# Nanobody variants against a Sandarakinorhabdus DUF1465 family protein

The site on this DUF1465 family protein from Sandarakinorhabdus posed a problem of mixed chemistry. Its helices carried nonpolar side chains beside charged and polar ones, so a binder had to cover greasy surface without leaving buried polar groups unpaired.

Target sequence: MAARGRKPKRVLPLRAHLDALYHDTIAVSEAARRWFDGPGRLWSEELPPPQRLAVSMEALGVTTRLLGVMNWLLHPAHDGEVKALQPIDCPEPPPLPADHPLLATEGGPIAMASRQALARAHQLIRDNGDTP

Starting nanobody (VHH) sequence: QLQLVESGGGLVQAGGSLRLSCTASGFIQLMGWFRQGPGKEREFVASINLVDGSANYADSVKGRFTISRDNAKNTLYLQMNSLKSEDTAVYYCAAGQYSDPYDLTNPIETQYWGKGTRVTVSS

Modelled complex:
């Protein structure tokens, strides 16, 4: 095909957005397991107690968010051709403080990706609601 | 507002090397490089997913270019070796938050762009 350089307007079906989020959520879940159950755990055990608590709370948050997004993606109403998106029972968390100890580690991108996956689910629901 | 600042562009002879840098002002999970040659559309060069470390390359640069990241410095690098005249372009750093729904094997959807840095390869 010789359509090089032509840029058609991209309007994607909802199915494609859900598939992309599913792919991202699986990848983040695998990265989270590897890091938080391995080097991240060892690293966090050396932190002063207040920082270790902050990291543990976010690690639990990562798991909770990824499970919430995955459960939402796998809802039977989202199987096959999607007619209406179901609500997600997982609220967005407050932002991490800029000085959160996790952010300087390989765990930082993982934590932020979990938050972005949840935000994307909420965005898809808003964008595909009853609006003009 | 996320800001991306490129550096490292310049003039180089064919066969030579350059390293481009891009420093981000905040956290992002998907970063990459695009380029636009004279009279051409902007095209994908390379990307890295910072969550799993995976990198993707355009066929025209595979084996010659290497993308990498320093998380502590929030800096993306593009090492360009064996440069050719067709690599002459303005190179843009780009960042995104999601996979591209059109290409599920290329995990960058570009939402933020740098100003670009010019690379000129002379023969």
């Amino acid at each position: 095909m010789a359509a090089r350089g032509r840029k058609p307007k991209r309007v994607l079906p909802l199915r494609a957005h859900l598939d992309a989020l599913y792919h991202d959520t699986i990848a983040v879940s695998e990265a989270a397991r590897r890091w938080f159950d391995g080097p991240g755990r060892l690293w966090s055990e050396e932190l002063p107690p207040p920082q270790r608590l902050a990291v543990s709370m976010e690690a639990l948050g990562v798991t909770t968010r990824l499970l919430g997004v995955m459960n939402w993606l796998l809802h039977p109403a989202h199987d096959g051709e999607v007619k209406a998106l179901q609500p997600i029972d997982c609220p967005e968390p407050p932002p991490l403080p800029a000085d959160h100890p996790l952010l300087a580690t390989e765990g930082g991108p993982i934590a932020m990706a979990s938050r972005q996956a949840l935000a994307r689910a909420h965005q898809l629901i808003r964008d595909n609601g009853d609006t003009p | 507002q996320l800001q991306l600042v490129e550096s490292g562009g310049g003039l180089v002879q064919a066969g030579g090397s350059l390293r481009l840098s891009c420093t981000a002002s905040g956290f992002i999970q998907l970063m990459g490089w695009f380029r636009q040659g004279p009279g051409k559309e902007r095209e994908f060069v390379a990307s890295i997913n910072l969550v799993d470390g995976s990198a993707n390359y355009a066929d025209s640069v595979k084996g010659r270019f290497t993308i990498s990241r320093d998380n502590a410095k929030n800096t993306l690098y593009l090492q360009m070796n064996s440069l050719k005249s067709e690599d002459t372009a303005v190179y843009y750093c780009a960042a995104g938050q999601y996979s591209d729904p059109y290409d599920l094997t290329n995990p960058i959807e570009t939402q933020y762009w740098g100003k670009g840095t010019r690379v000129t390869v002379s023969s």

Numbering runs sequentially along each chain, with no antibody scheme. All structures and binding effects here were computed, and would need confirming by experiment.

In the starting model, binder F27 lay against target P109 and M112, V51 against target V28, and Y98 against target R120. Binder S99 hydrogen-bonded to target D24 and E41 to the backbone of target R6, while D100 formed a salt bridge with target R10. Each variant was built on and compared with the best design so far, called the parent sequence.

## I28->A

I28->A was likely an improvement in predicted binding. Neither side chain touched the target steadily, but the binder shifted, bringing A72 against target A104 and parting D100 from target R10. The smaller residue may have let its loop settle differently. The mutation was carried forward.

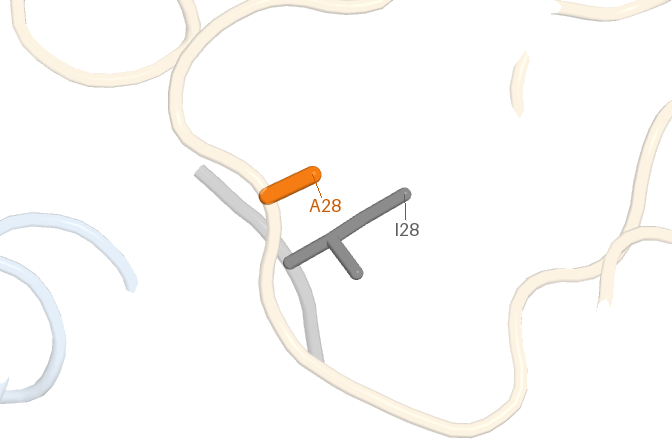
Binder I28->A, with the old side chain gray and the new one orange; target residues, blue in close-ups, are too distant to appear here. In every panel, a dashed line is a polar contact in that particular model; the text goes by what most predictions agree on, which may be fewer bonds.

## V51->N

The thing to know about V51->N is that it greatly weakened the modelled interaction. Valine had rested against target V28, whereas the variant could not be placed reliably on the target. A polar amide probably suited this nonpolar spot poorly, since burying it costs hydrogen bonds to water. V51 stayed.

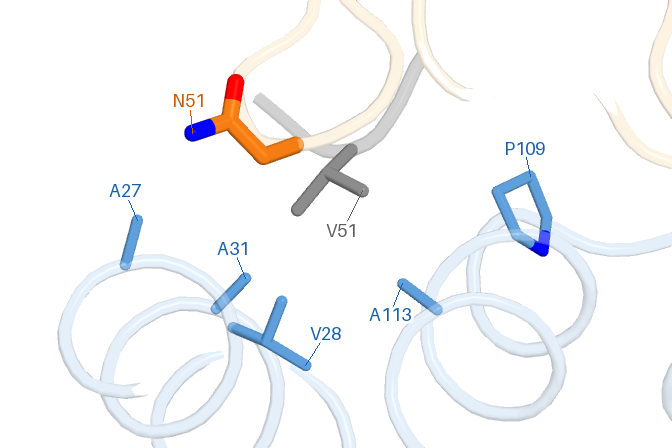
Binder V51->N, laid onto the earlier design's pose, with target A27, V28, A31, P109 and A113.

## F27->I

Introduced into the parent sequence, F27->I produced a large loss in predicted binding. The ring had spread across target P109, M112, A113 and Q116, and with isoleucine no dependable pose emerged. Hydrophobicity alone seemed insufficient without the breadth of phenylalanine, which was retained.

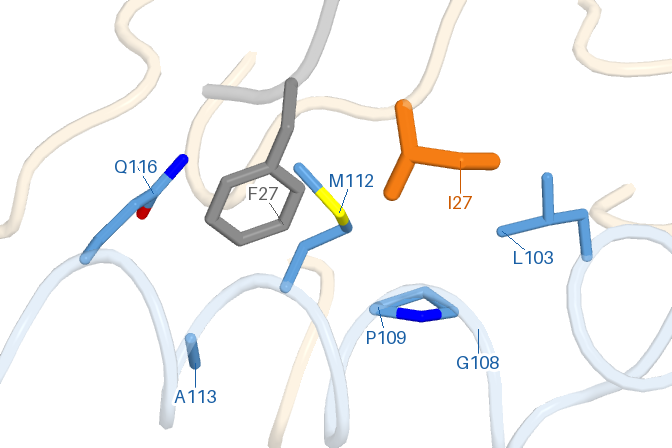
Binder F27->I with target L103, G108, P109, M112, A113 and Q116.

## I108->D

The binder bearing I108->D outperformed the parent sequence in the predictions. Isoleucine had only grazed target K7, and aspartate made no lasting contact. The pose shifted, however, and binder Q29 gained hydrogen bonds to target D24 and Q116. An acid may have suited the target's basic N-terminal stretch better, though no salt bridge appeared. This variant became the parent sequence.

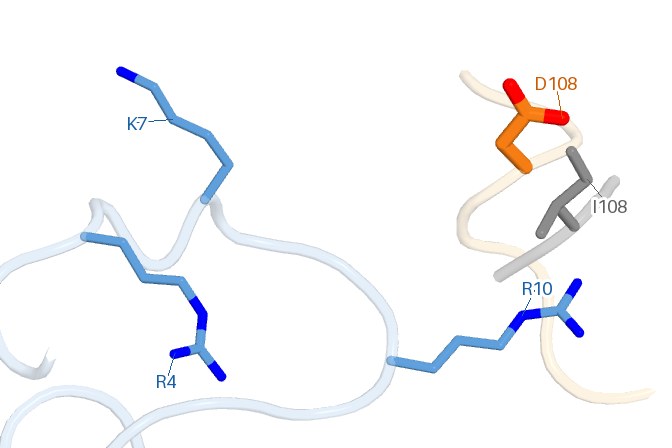
Binder I108->D with target R4, K7 and R10.

## L50->I

The likely effect of L50->I was that computed binding got weaker. Isoleucine pressed on target P109, which leucine had merely brushed, but the binder moved. Hydrogen bonds were lost from Q29 to target D24 and from N71 to the backbone of target T105. Closer local packing apparently came at the expense of the wider fit, and L50 stayed.

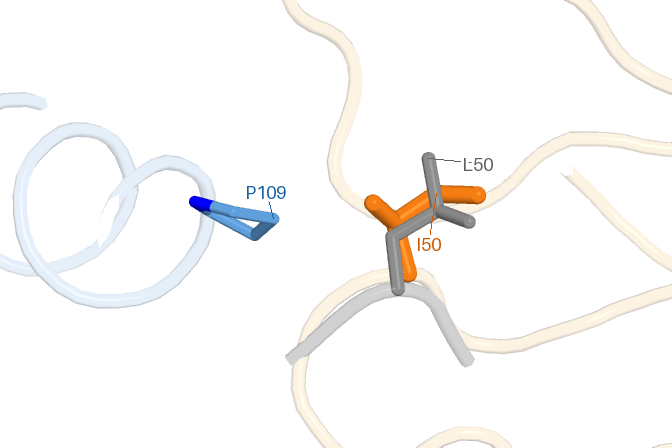
Binder L50->I with target P109.

## Q29->L

Q29->L was likely a major setback for predicted binding. Glutamine had hydrogen-bonded to target D24 and Q116 and touched target A113. Leucine simply leaned on target D24, plausibly crowding a charge it could not pair with. As the pose changed, Y98 also left target Q116 and D100 left target A20. The mutation was dropped.

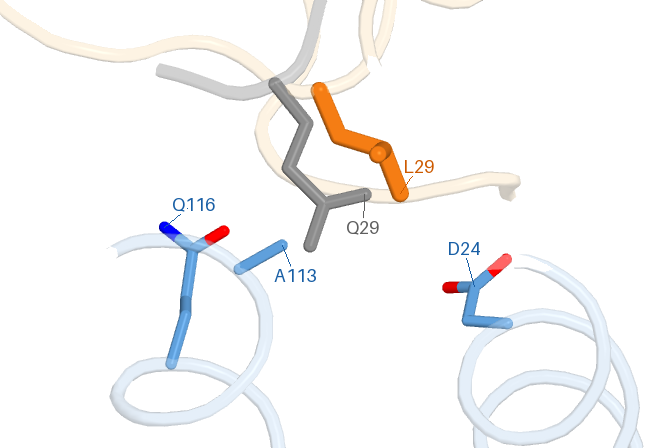
Binder Q29->L with target D24, A113 and Q116.

## P101->W

The thing to know about P101->W is that it left the modelled interaction about where it was. Proline had touched target L12, while tryptophan found no stable partner. This suggested that the proline contact mattered little and the added bulk went unused. The parent sequence was unchanged.

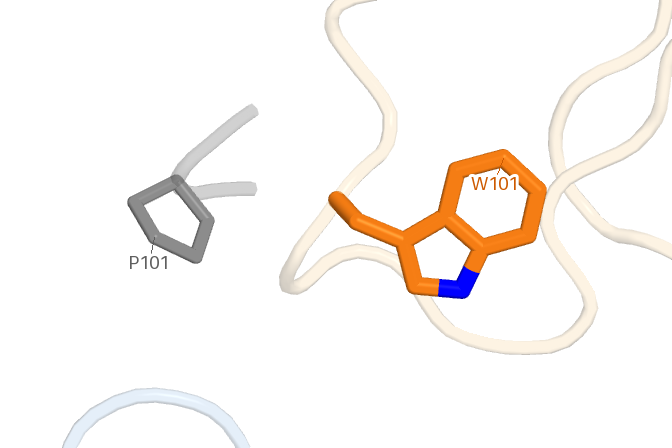
Binder P101->W, with the old binder laid onto the new pose and no target residue near enough to draw.

## T110->V

Introduced into the parent sequence, T110->V produced a gain in predicted binding. Neither residue held a contact with the target, although binder L50 now settled against target P109. Swapping a hydroxyl for a methyl may have adjusted the loop, but the contacts gave no direct explanation. V110 was kept.

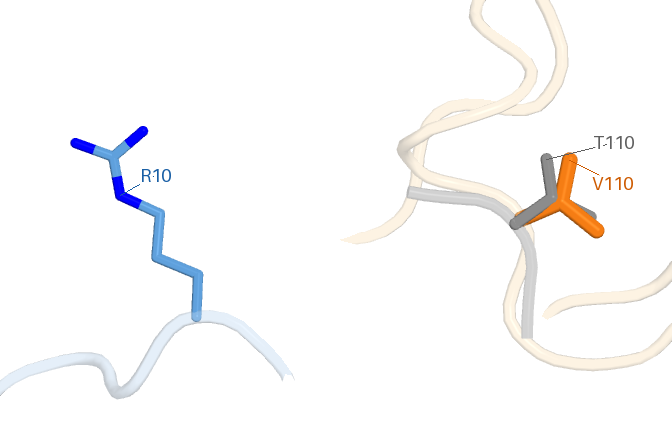
Binder T110->V with target R10.

## Q29->R and Q97->E

The binder bearing Q29->R and Q97->E was predicted to underperform the parent sequence by a wide margin. R29 formed a salt bridge with target D24 but gave up glutamine's contacts with target Q116 and A113, and E97 lost a faint touch on target Q116.

In the shifted pose, P101 reached target H17 and Y102 reached target K9 and R10, while F27, L50 and N71 came away from target Q116, P109 and A104, respectively. The new contacts apparently did not repay the lost packing. Neither mutation could be blamed alone, and neither was kept.

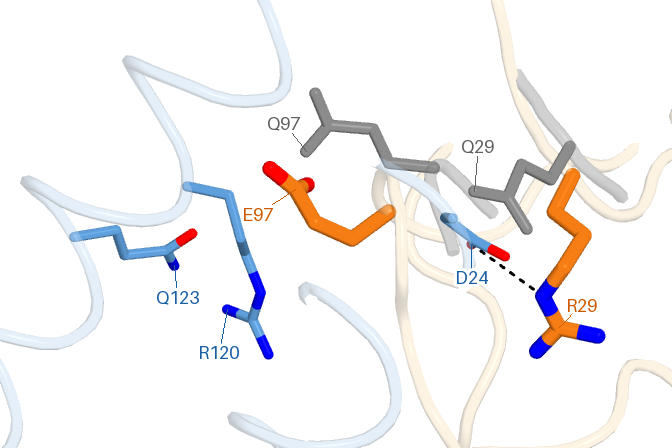
Binder Q29->R and Q97->E, with the old binder laid onto the new pose, beside target D24, R120 and Q123.

## Q97->Y and Y98->R

The expected effect of Q97->Y with Y98->R was that binding got much weaker. Q97 had only skimmed target Q116, whereas Y98 had lain against target Q116 and R120. The variant had no trustworthy pose. Arginine might have been repelled by target R120, but its effect could not be separated from that of Y97. Both were discarded.

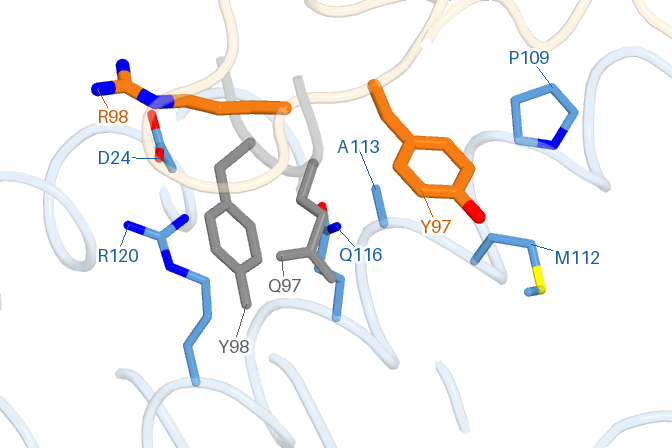
Binder Q97->Y and Y98->R with target D24, P109, M112, A113, Q116 and R120.

## D100->Y

D100->Y was likely a wash for predicted binding. Tyrosine preserved the contact with target A20 and the backbone hydrogen bond to target R120, and replaced a hydrogen bond to target H23 with packing. The backbones of Y100 and S99 gained bonds to target D24, while Q29 lost its own and L50 left target P109. Gains and losses seemed to cancel, and D100 stayed.

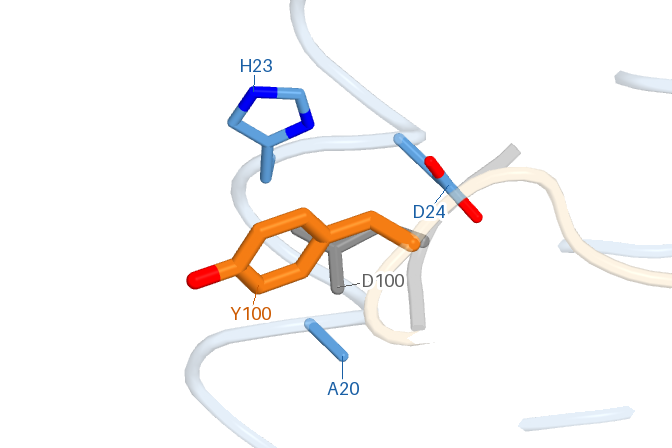
Binder D100->Y with target A20, H23 and D24.

## F27->L and Q29->I

The thing to know about F27->L with Q29->I is that the pair sharply weakened the computed interaction. It removed the ring covering target P109, M112, A113 and Q116 along with the amide bonded to target D24 and Q116, and no reliable pose remained. The result agreed with the earlier aliphatic replacements at each position. Neither mutation was adopted.

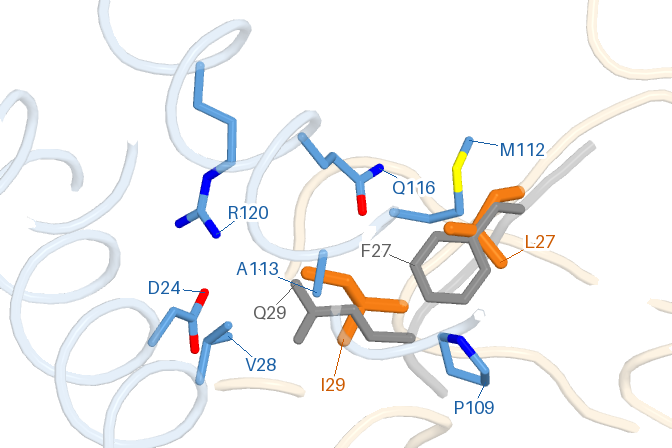
Binder F27->L and Q29->I with target D24, V28, P109, M112, A113, Q116 and R120.

## D52->T and Q111->D

Introduced into the parent sequence, D52->T and Q111->D produced a large loss in predicted binding. Binder position 52 had no persistent contact before or after, and position 111 lost only a glancing one with target K9. Elsewhere, Q29 lost its bond to target D24 and L50 left target P109. The same losses had been tolerated with D100->Y, so the contacts did not explain the size of this drop. The parent sequence stood.

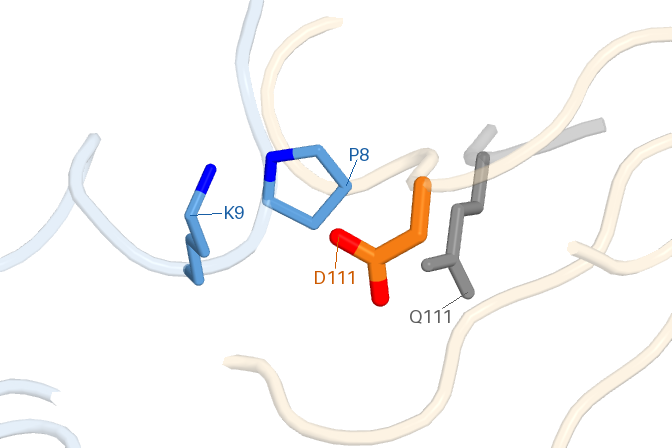
Binder Q111->D with target P8 and K9.

## Q97->H

The binder bearing Q97->H underperformed the parent sequence in the modelling. Histidine turned a marginal contact with target Q116 into a hydrogen bond, the D100 backbone bonded to target D24, and P101 met target A20. Again, Q29 lost its bond to target D24 and L50 slipped off target P109. Added contacts did not guarantee a better design, and the cause of the decline was unclear. Q97 stayed.

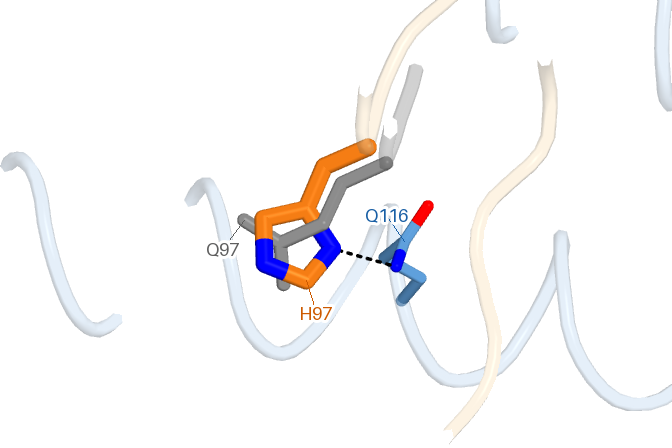
Binder Q97->H with target Q116.

## P101->G and Y102->R

The likely effect of P101->G with Y102->R was that modelled binding got stronger. Proline's contact with target L12 disappeared, and neither new residue engaged the target steadily, nor had Y102. Nearby, D100 traded its backbone hydrogen bond to target R120 for a salt bridge, while approaching the like charge of target D24. Binder Q29 lost contact with target A113.

A more flexible or more positive loop may have helped position D100, though neither mutation was tested alone. Both were carried forward.

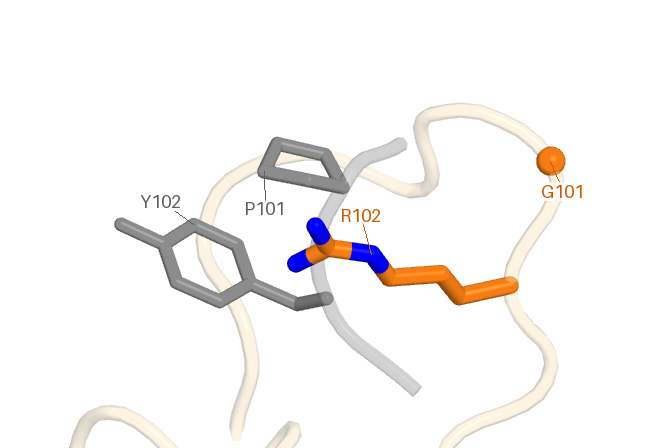
Binder P101->G and Y102->R, with the old binder laid onto the new pose and no target residue within drawing range.

## Q97->E and D100->Y

Q97->E with D100->Y was likely a severe setback for predicted binding. Like glutamine, E97 hardly reached target Q116. Y100 kept the backbone bond to target D24 and lay against target H23, but lost the contact with target A20 and the salt bridge to target R120. The pose moved, and Y98 left target Q116.

D100->Y had been neutral before that salt bridge formed, so the cost could have come from breaking it, from E97, or from both. Neither mutation was kept.

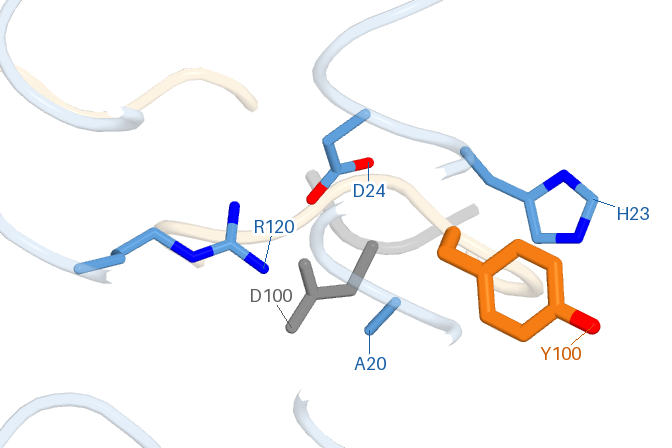
Binder D100->Y with target A20, H23, D24 and R120.

## I28->A, P101->G, Y102->R, I108->D and T110->V together

The best design overall combined these mutations. It ranked far above the start in predicted binding, and its interface was modelled with confidence.

Final sequence: QLQLVESGGGLVQAGGSLRLSCTASGFAQLMGWFRQGPGKEREFVASINLVDGSANYADSVKGRFTISRDNAKNTLYLQMNSLKSEDTAVYYCAAGQYSDGRDLTNPDEVQYWGKGTRVTVSS

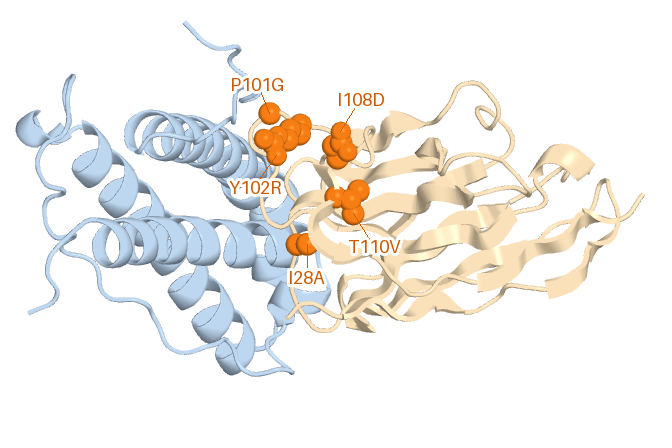
The whole final complex, with the target pale blue, the binder pale orange and side chains that differ from the start as orange spheres.

The predictions favored a nonpolar core, with an aromatic ring at binder position 27 over target P109, M112, A113 and Q116, and a small hydrophobic residue at 51 against target V28. Around it, they favored glutamine at 29 bonding to target Q116, tyrosine at 98 against target Q116 and R120, and, in the final loop, aspartate at 100 pairing with target R120. Binder N71 and A72 covered the edge around target A104 and T105, but were never varied.

The predicted gains came from peripheral positions whose new side chains made no steady target contact. The predictions argued against aliphatic replacements at binder positions 27 and 29, asparagine at 51, isoleucine at 50 and histidine at 97, and against accepting a new local contact at the cost of the surrounding fit.